Client: The target is a DUF952 domain-containing protein from Bacillota, possibly just one domain of it, and the binder is a nanobody.

Target sequence: MLILHCIKEKLYEEMREDRYFGKVLLKNNPFIHCSSIEYFWRVSPHFDNEKEKLVLLVIDTDNLDVPVKWEDLEGCGREYPHIYGLVKMEAIKNVLPYLKKEDGTWIKNEELKHIADK

Starting nanobody: DVQLVESGGGLVQAGGSLGLSCAASGTIYSVLYVGWYRQAPGKQREMVATSLSNGNTYYADSAKGRFTISRDNAKNTVYLQMNSLKPEDTAVYYCNYHLLDSNLIYNNYWGQGTQVTVSS

Co-folded model of the target and the binder:
Amino acid sequence: MLILHCIKEKLYEEMREDRYFGKVLLKNNPFIHCSSIEYFWRVSPHFDNEKEKLVLLVIDTDNLDVPVKWEDLEGCGREYPHIYGLVKMEAIKNVLPYLKKEDGTWIKNEELKHIADK
Amino acid sequence: DVQLVESGGGLVQAGGSLGLSCAASGTIYSVLYVGWYRQAPGKQREMVATSLSNGNTYYADSAKGRFTISRDNAKNTVYLQMNSLKPEDTAVYYCNYHLLDSNLIYNNYWGQGTQVTVSS
Repeated sequence: MLILHCIKEKLYEEMREDRYFGKVLLKNNPFIHCSSIEYFWRVSPHFDNEKEKLVLLVIDTDNLDVPVKWEDLEGCGREYPHIYGLVKMEAIKNVLPYLKKEDGTWIKNEELKHIADK
Repeated sequence: DVQLVESGGGLVQAGGSLGLSCAASGTIYSVLYVGWYRQAPGKQREMVATSLSNGNTYYADSAKGRFTISRDNAKNTVYLQMNSLKPEDTAVYYCNYHLLDSNLIYNNYWGQGTQVTVSS
């Protein structure tokens, strides 16, 4: 199953040579926050004002050697996938640019458009 | 970077009341939940009260009916009203924010702690 993680391009590049991704994300938190592809449009407004380049990591949960838990920590009625440990670099199937309109809102990548928003 | 400042602790007689506050400053993109924890000498830090972004609240059994968590989202401030205080409530109280920070990383941020002492 494919899930998404949004991160600053610079931060990803600092880790891309490692065998495992996410050490900095787990320093003060037991899991890495992700989104389903269907729900990412609900998450994207958090990034509208971000000026640094972002990337979307496309992670295949079948390639993870750590648990993924679907949890509703906000109480919003939707569960989001949380990765409880480091991500094998092999589980990162694609690194997509985070595309923005002039107003800063997210443009869904062509690679993701076959999965409808919910 | 996010900084938390707690205030409102102190010495109070048993049966009394205290209000704690915790203000978060810095670049905050989203707050998923906030809470209050406490640690008495020789004990592990324990949850006292939690407030989710949807407004739902949760309390430890020892706090139910006596303590009330509230928040002012415009000020990024969380409060703990403590009534009917007991000597067993003596501890260092910490606020905790689970939030999306300026690095776009979800992290737990903790205050420095404020001492609450309840004399008999």

Where is the site?

Consultant: It spans the target's helical residues Leu11, Val24, Leu25, His46 and Phe47, Lys8 on a strand, and loops bearing Asn28, His33, Glu50 and Leu73 to Cys76. Numbering is sequential along each chain, with no antibody scheme. Every structure, gain, loss and neutral effect here is a computed estimate, not a measurement.

Client: In the model, do the binder swaps Leu52→Trp, Leu100→Phe and Asn103→Leu together tighten or loosen the complex?

Consultant: They loosen the modelled complex. Leu52 in CDR2 originally rests against the target's Glu74. In CDR3, Leu100 meets the target's His46 and Asn103 grazes its Lys8. This candidate has no reliable placement, and the swaps cannot be judged separately.

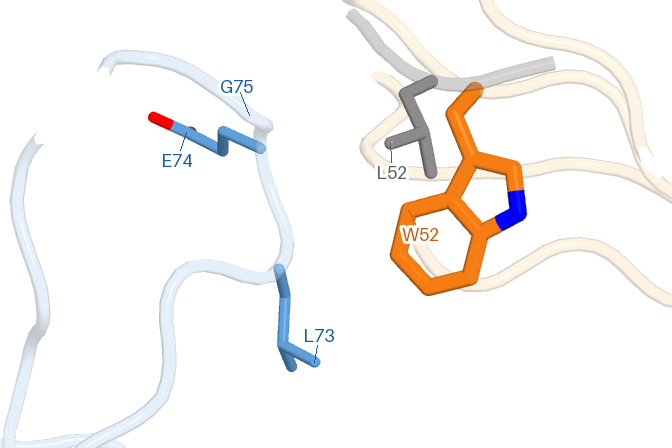
Leu52→Trp near the target's Leu73, Glu74 and Gly75, with the old side chain gray, the new one orange and target residues blue. The close-ups each come from a single predicted structure, whose polar contacts are dashed; the text goes by what most predictions agree on, which may be fewer bonds.

Client: Does Leu52→Trp alone reduce the binder's hold?

Consultant: Yes, the predicted hold is reduced. Leucine's contact with the target's Glu74 gives way to an uncertain pose. The large indole ring may be hard to fit beside that loop.

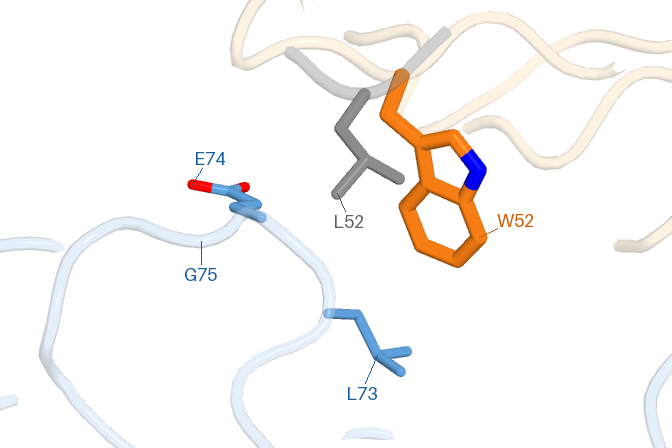
Leu52→Trp alone, with the target's Leu73, Glu74 and Gly75.

Client: Explain what Asn103→Ile does to binding.

Consultant: It impairs predicted binding. Asparagine only brushes the target's Lys8, and the isoleucine candidate cannot be placed dependably. So faint a contact explains little, though a hydrophobic side chain may be a poor neighbour for a charged amine.

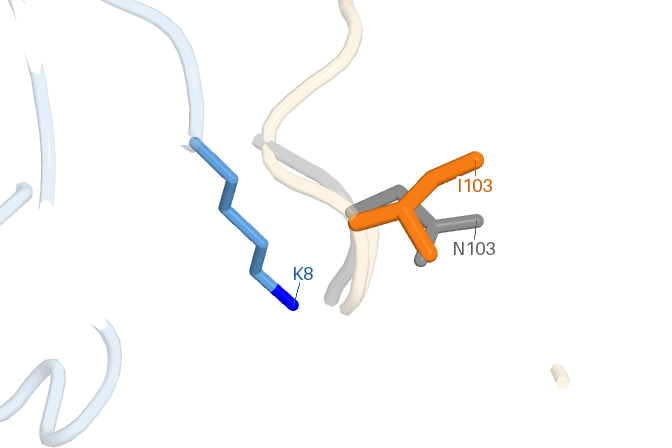
Asn103→Ile beside the target's Lys8.

Client: Assess whether Ile105→Leu is likely to gain or lose affinity.

Consultant: It is predicted to lose affinity. Ile105 in CDR3 nestles against the target's Leu11, Val24 and Leu25, while leucine leaves the pose unresolved. The two are isomers, so this hydrophobic patch seems sensitive to where the side chain branches.

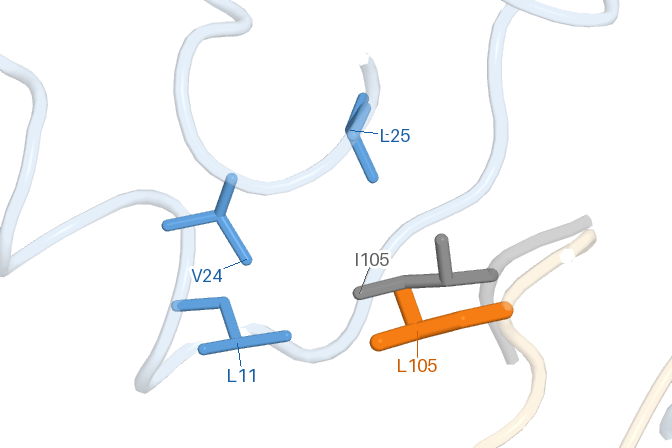
Ile105→Leu with the target's Leu11, Val24 and Leu25.

Client: Are Tyr33→Asn, Ser53→Ala and Leu100→Gly worth making together?

Consultant: Probably not; binding is predicted to fall sharply. Tyr33 in CDR1 skims the target's Leu73, Ser53 in CDR2 hydrogen-bonds to the backbone of its Glu74, and Leu100 leans on its His46. The swaps strip away a ring, a hydroxyl and a whole side chain. No trustworthy pose emerges, and any of them could contribute.

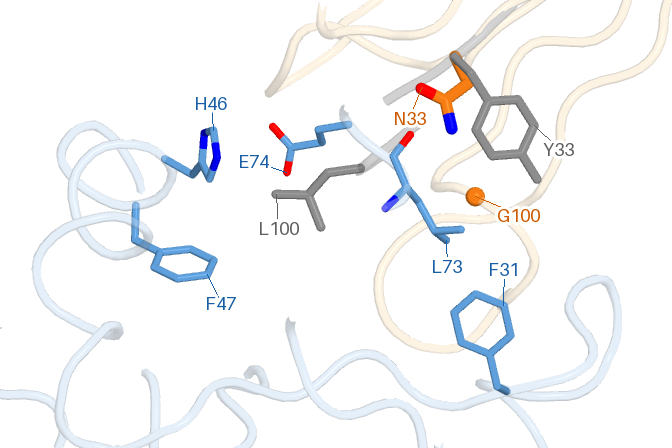
Leu100→Gly and Tyr33→Asn laid onto the earlier design's pose, with the target's Phe31, His46, Phe47, Leu73 and Glu74.

Client: Does Tyr33→Met tighten or loosen the complex?

Consultant: Neither; modelled binding is about the same. Tyrosine hardly reaches the target's Leu73 and methionine makes no lasting contact, so there is apparently little to lose in this pose. Tyr33 stays.

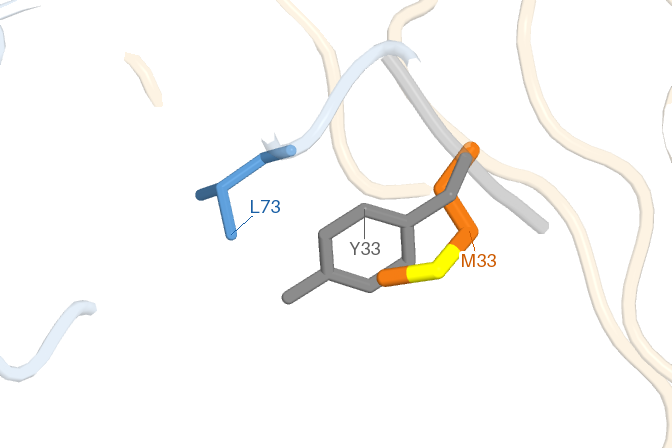
Tyr33→Met near the target's Leu73.

Client: Do Leu32→Lys, Asn54→Asp and Ile105→Arg reduce the hold?

Consultant: Yes, the predicted hold drops greatly. Leu32 in CDR1 lies against the target's Glu74, Asn54 in CDR2 hydrogen-bonds to the backbone of Glu74 and Gly75, and Ile105 covers the hydrophobic patch. Afterwards the pose is uncertain. Aspartate near a glutamate and arginine on a greasy surface are plausible liabilities, but neither is isolated.

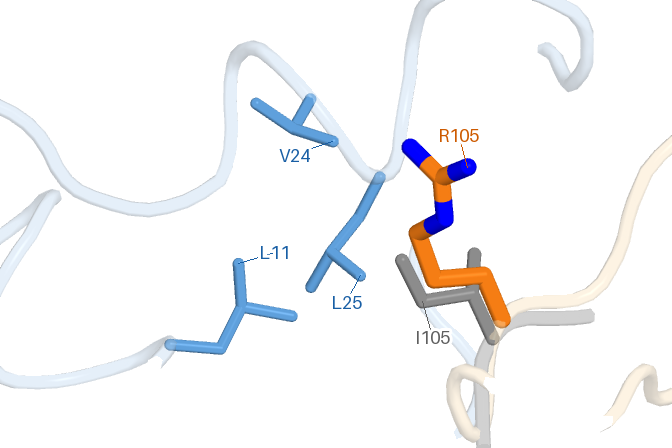
Ile105→Arg with the target's Leu11, Val24 and Leu25.

Client: What does Ser53→Arg do to binding?

Consultant: It leaves predicted binding essentially unchanged. Serine's hydrogen bond to the backbone of the target's Glu74 is traded for a salt bridge with that residue. The exchange may simply break even, and the swap is not kept.

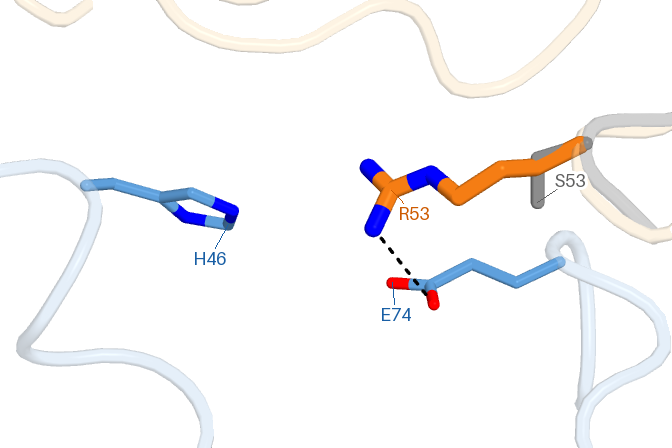
Ser53→Arg with the target's His46 and Glu74.

Client: Is a candidate with Leu32→Tyr, Ser53→Pro and Leu104→Tyr likely to gain or lose affinity?

Consultant: A loss is expected. Leu32 and Ser53 start out at the target's Glu74, and Leu104 in CDR3 sits among its Lys8, Phe47 and Glu50. The candidate has no convincing placement. The bulky rings might crowd the interface, or proline might distort CDR2.

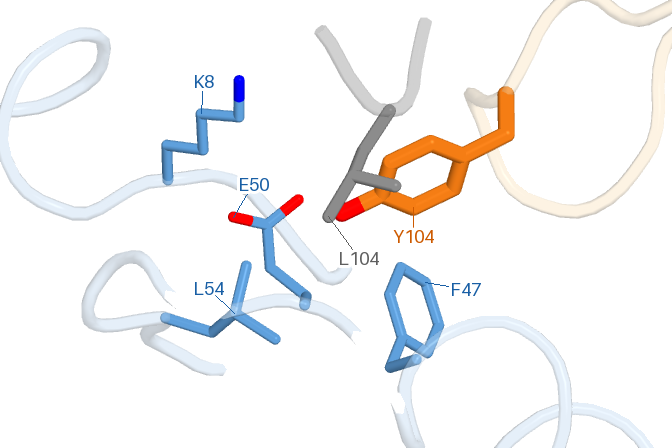
Leu104→Tyr with the target's Lys8, Phe47, Glu50 and Leu54.

Client: I'm thinking about Asn108→Ser. Is it worth it?

Consultant: Probably, yes; a large gain is predicted. Asn108 in CDR3 pairs backbone to backbone with the target's Asn28, and its side chain hydrogen-bonds to Asn29 and the Asn28 backbone. Serine keeps only the backbone pairing. Elsewhere, the binder's Leu32 now meets the target's His46, Tyr33 meets Glu74, and framework Tyr37 hydrogen-bonds to the Leu73 backbone. The smaller side chain may let the whole nanobody settle differently. This becomes the current lead.

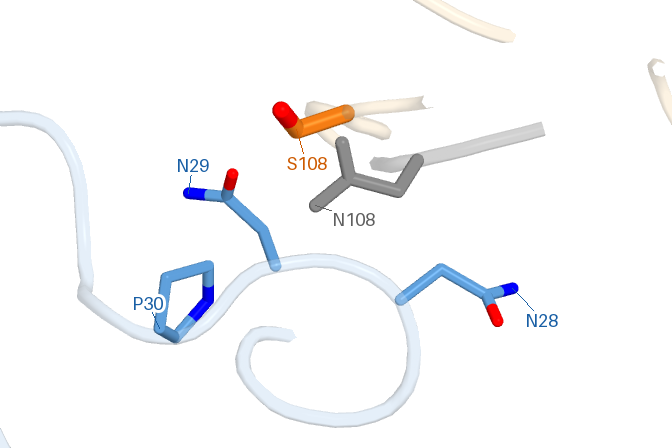
Asn108→Ser with the target's Asn28, Asn29 and Pro30.

Client: Does adding Thr50→Arg to the current lead tighten or loosen the complex?

Consultant: It loosens the computed complex. Thr50 in CDR2 touches the target's Glu74 and hydrogen-bonds to its backbone, whereas arginine finds no steady partner. The binder's Tyr33, Tyr37 and Tyr58 also lose contacts along that loop. Despite its complementary charge, arginine may be too long here.

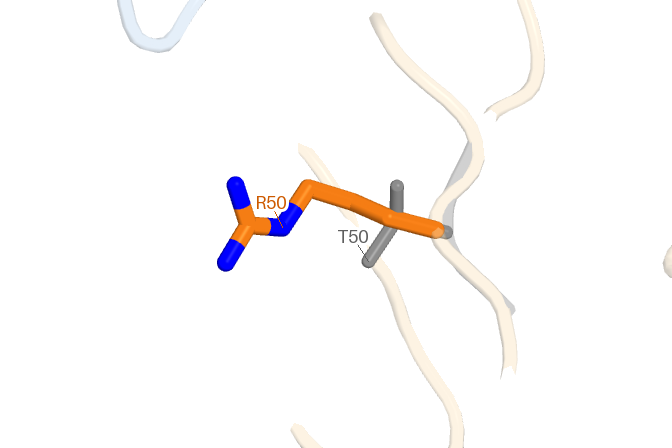
Thr50→Arg with the old binder laid onto the new pose, and no target residue close enough to draw.

Client: Does Asn103→Asp reduce the hold?

Consultant: No, the predicted hold becomes firmer. Both side chains only graze the target's Lys8, so the contacts don't explain the gain. Attraction between opposite charges is a reasonable inference, and fits isoleucine's poorer showing here. Asp103 joins Ser108 in the current lead.

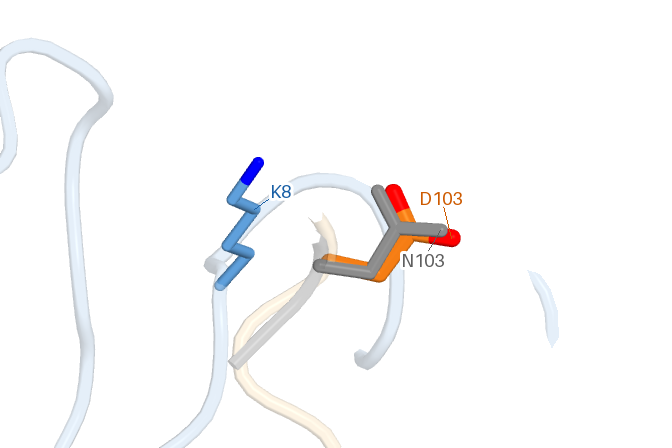
Asn103→Asp beside the target's Lys8.

Client: Explain the effect of Tyr58→Lys.

Consultant: It impairs modelled binding. Tyr58 in CDR2 lies against the target's Gly75 and Cys76, while lysine just brushes Glu74 and Gly75. The binder's Tyr37, Met47 and Thr50 lose contacts with that loop too. Its Tyr29 and Tyr109 gain hydrogen bonds to the target's His46 and Asn28 respectively, apparently without compensating. The flat ring probably helps seat the loop.

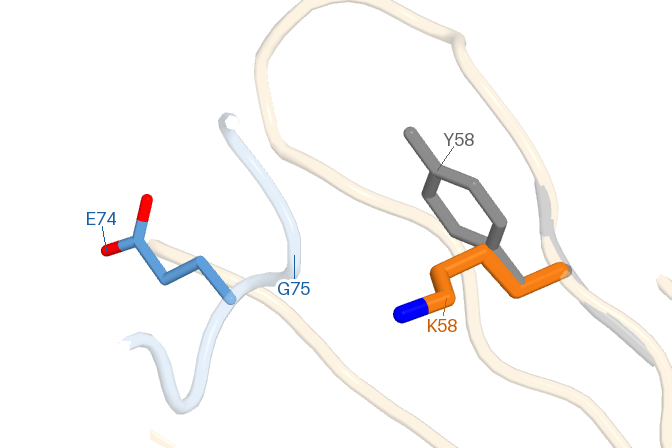
Tyr58→Lys with the old binder laid onto the new pose, near the target's Glu74 and Gly75.

Client: Assess the likely affinity with Leu32→Ile, Ser53→Gly and Leu104→Met.

Consultant: A gain is predicted. Ile32 keeps leucine's contact with the target's His46, Gly53 gives up serine's faint touch there, and Met104 retains Lys8, Phe47 and Glu50 as partners. Relative to the current lead, His98 in the binder's CDR3 gains a hydrogen bond and close contact with the target's His33, and Leu100 reaches Phe47. The fit may be subtly better, though no single swap can take the credit. All three are carried forward.

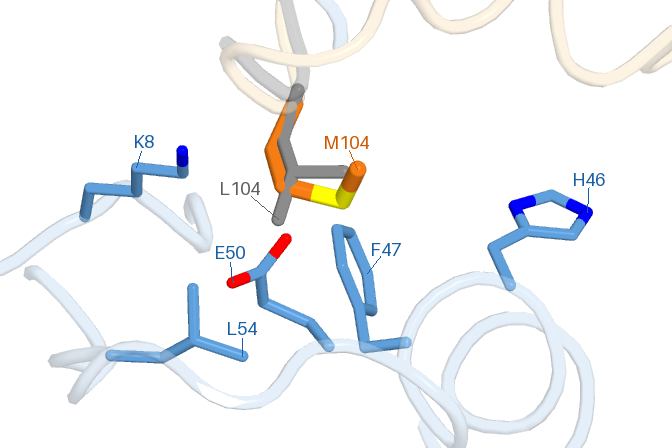
Leu104→Met with the target's Lys8, His46, Phe47, Glu50 and Leu54.

Client: Is Leu52→Val worth it?

Consultant: Not for binding; little change is expected. Leucine rests on the target's Glu74 and valine scarcely reaches it. Given the tryptophan result, this position seems to tolerate trimming better than added bulk. Leu52 stays.

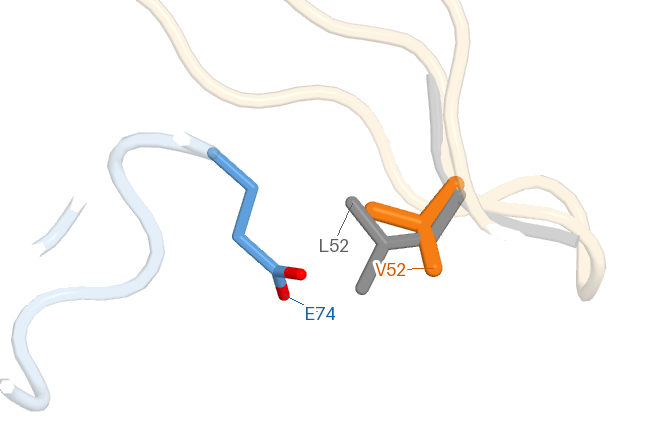
Leu52→Val beside the target's Glu74.

Client: Do Ile32→Ser, His98→Leu and Met104→Gln tighten or loosen the complex?

Consultant: They loosen the modelled complex greatly. In the current lead, Ile32 contacts the target's His46, His98 bonds to its His33, and Met104 adjoins its Phe47. The candidate cannot be positioned reliably. Making hydrophobic positions polar while removing a hydrogen-bonding ring probably hurts, but each swap's share is unknown.

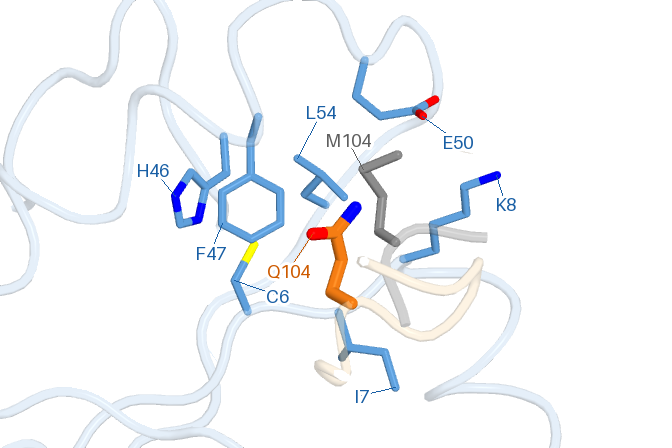
Met104→Gln laid onto the earlier design's pose, with nearby target residues including Lys8, His46, Phe47 and Glu50.

Client: Which design is best overall?

Consultant: The one carrying Leu32→Ile, Ser53→Gly, Asn103→Asp, Leu104→Met and Asn108→Ser. Its predicted binding is far better than the starting nanobody's, and its interface is modelled with confidence.

Final sequence: DVQLVESGGGLVQAGGSLGLSCAASGTIYSVIYVGWYRQAPGKQREMVATSLGNGNTYYADSAKGRFTISRDNAKNTVYLQMNSLKPEDTAVYYCNYHLLDSDMIYNSYWGQGTQVTVSS

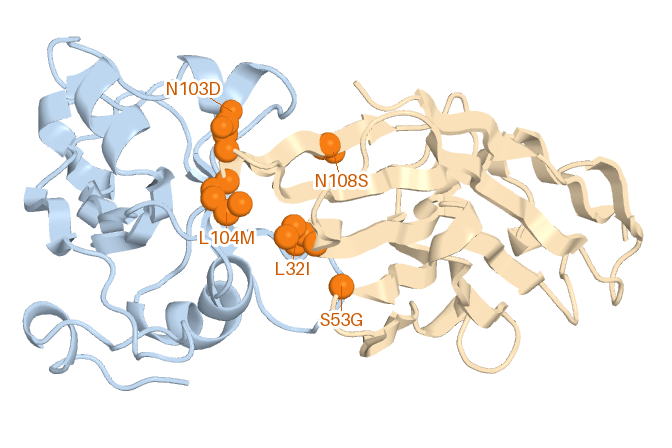
The whole final complex, with the target pale blue, the binder pale orange and side chains that differ from the start as orange spheres.

Client: What does this target want from a binder?

Consultant: The predictions favor a CDR3 with well-fitted hydrophobic side chains: Ile105 on the target's Leu11, Val24 and Leu25, Met104 beside Phe47, and Leu100 against His46 and Phe47. Ile32 from CDR1 also covers His46, while the binder's His98 and Tyr106 engage the target's His33. The choices at 32, 98, 100 and 104 are less certain, since those positions change only in combinations.

They also favor an acid at binder position 103, which forms a salt bridge with the target's Lys8 in the final model, and a small serine at 108, whose backbone pairs with the target's Asn28. The target's Leu73 to Cys76 loop is best met by a compact, hydrogen-bonding Thr50 and an aromatic Tyr58, supported by Tyr33, Tyr37, Met47 and Leu52.

They disfavor tryptophan at 52, isoleucine at 103, even leucine at 105, and long, positively charged side chains at 50 or 58. A nearby glutamate on the target is not reason enough to add a positive charge.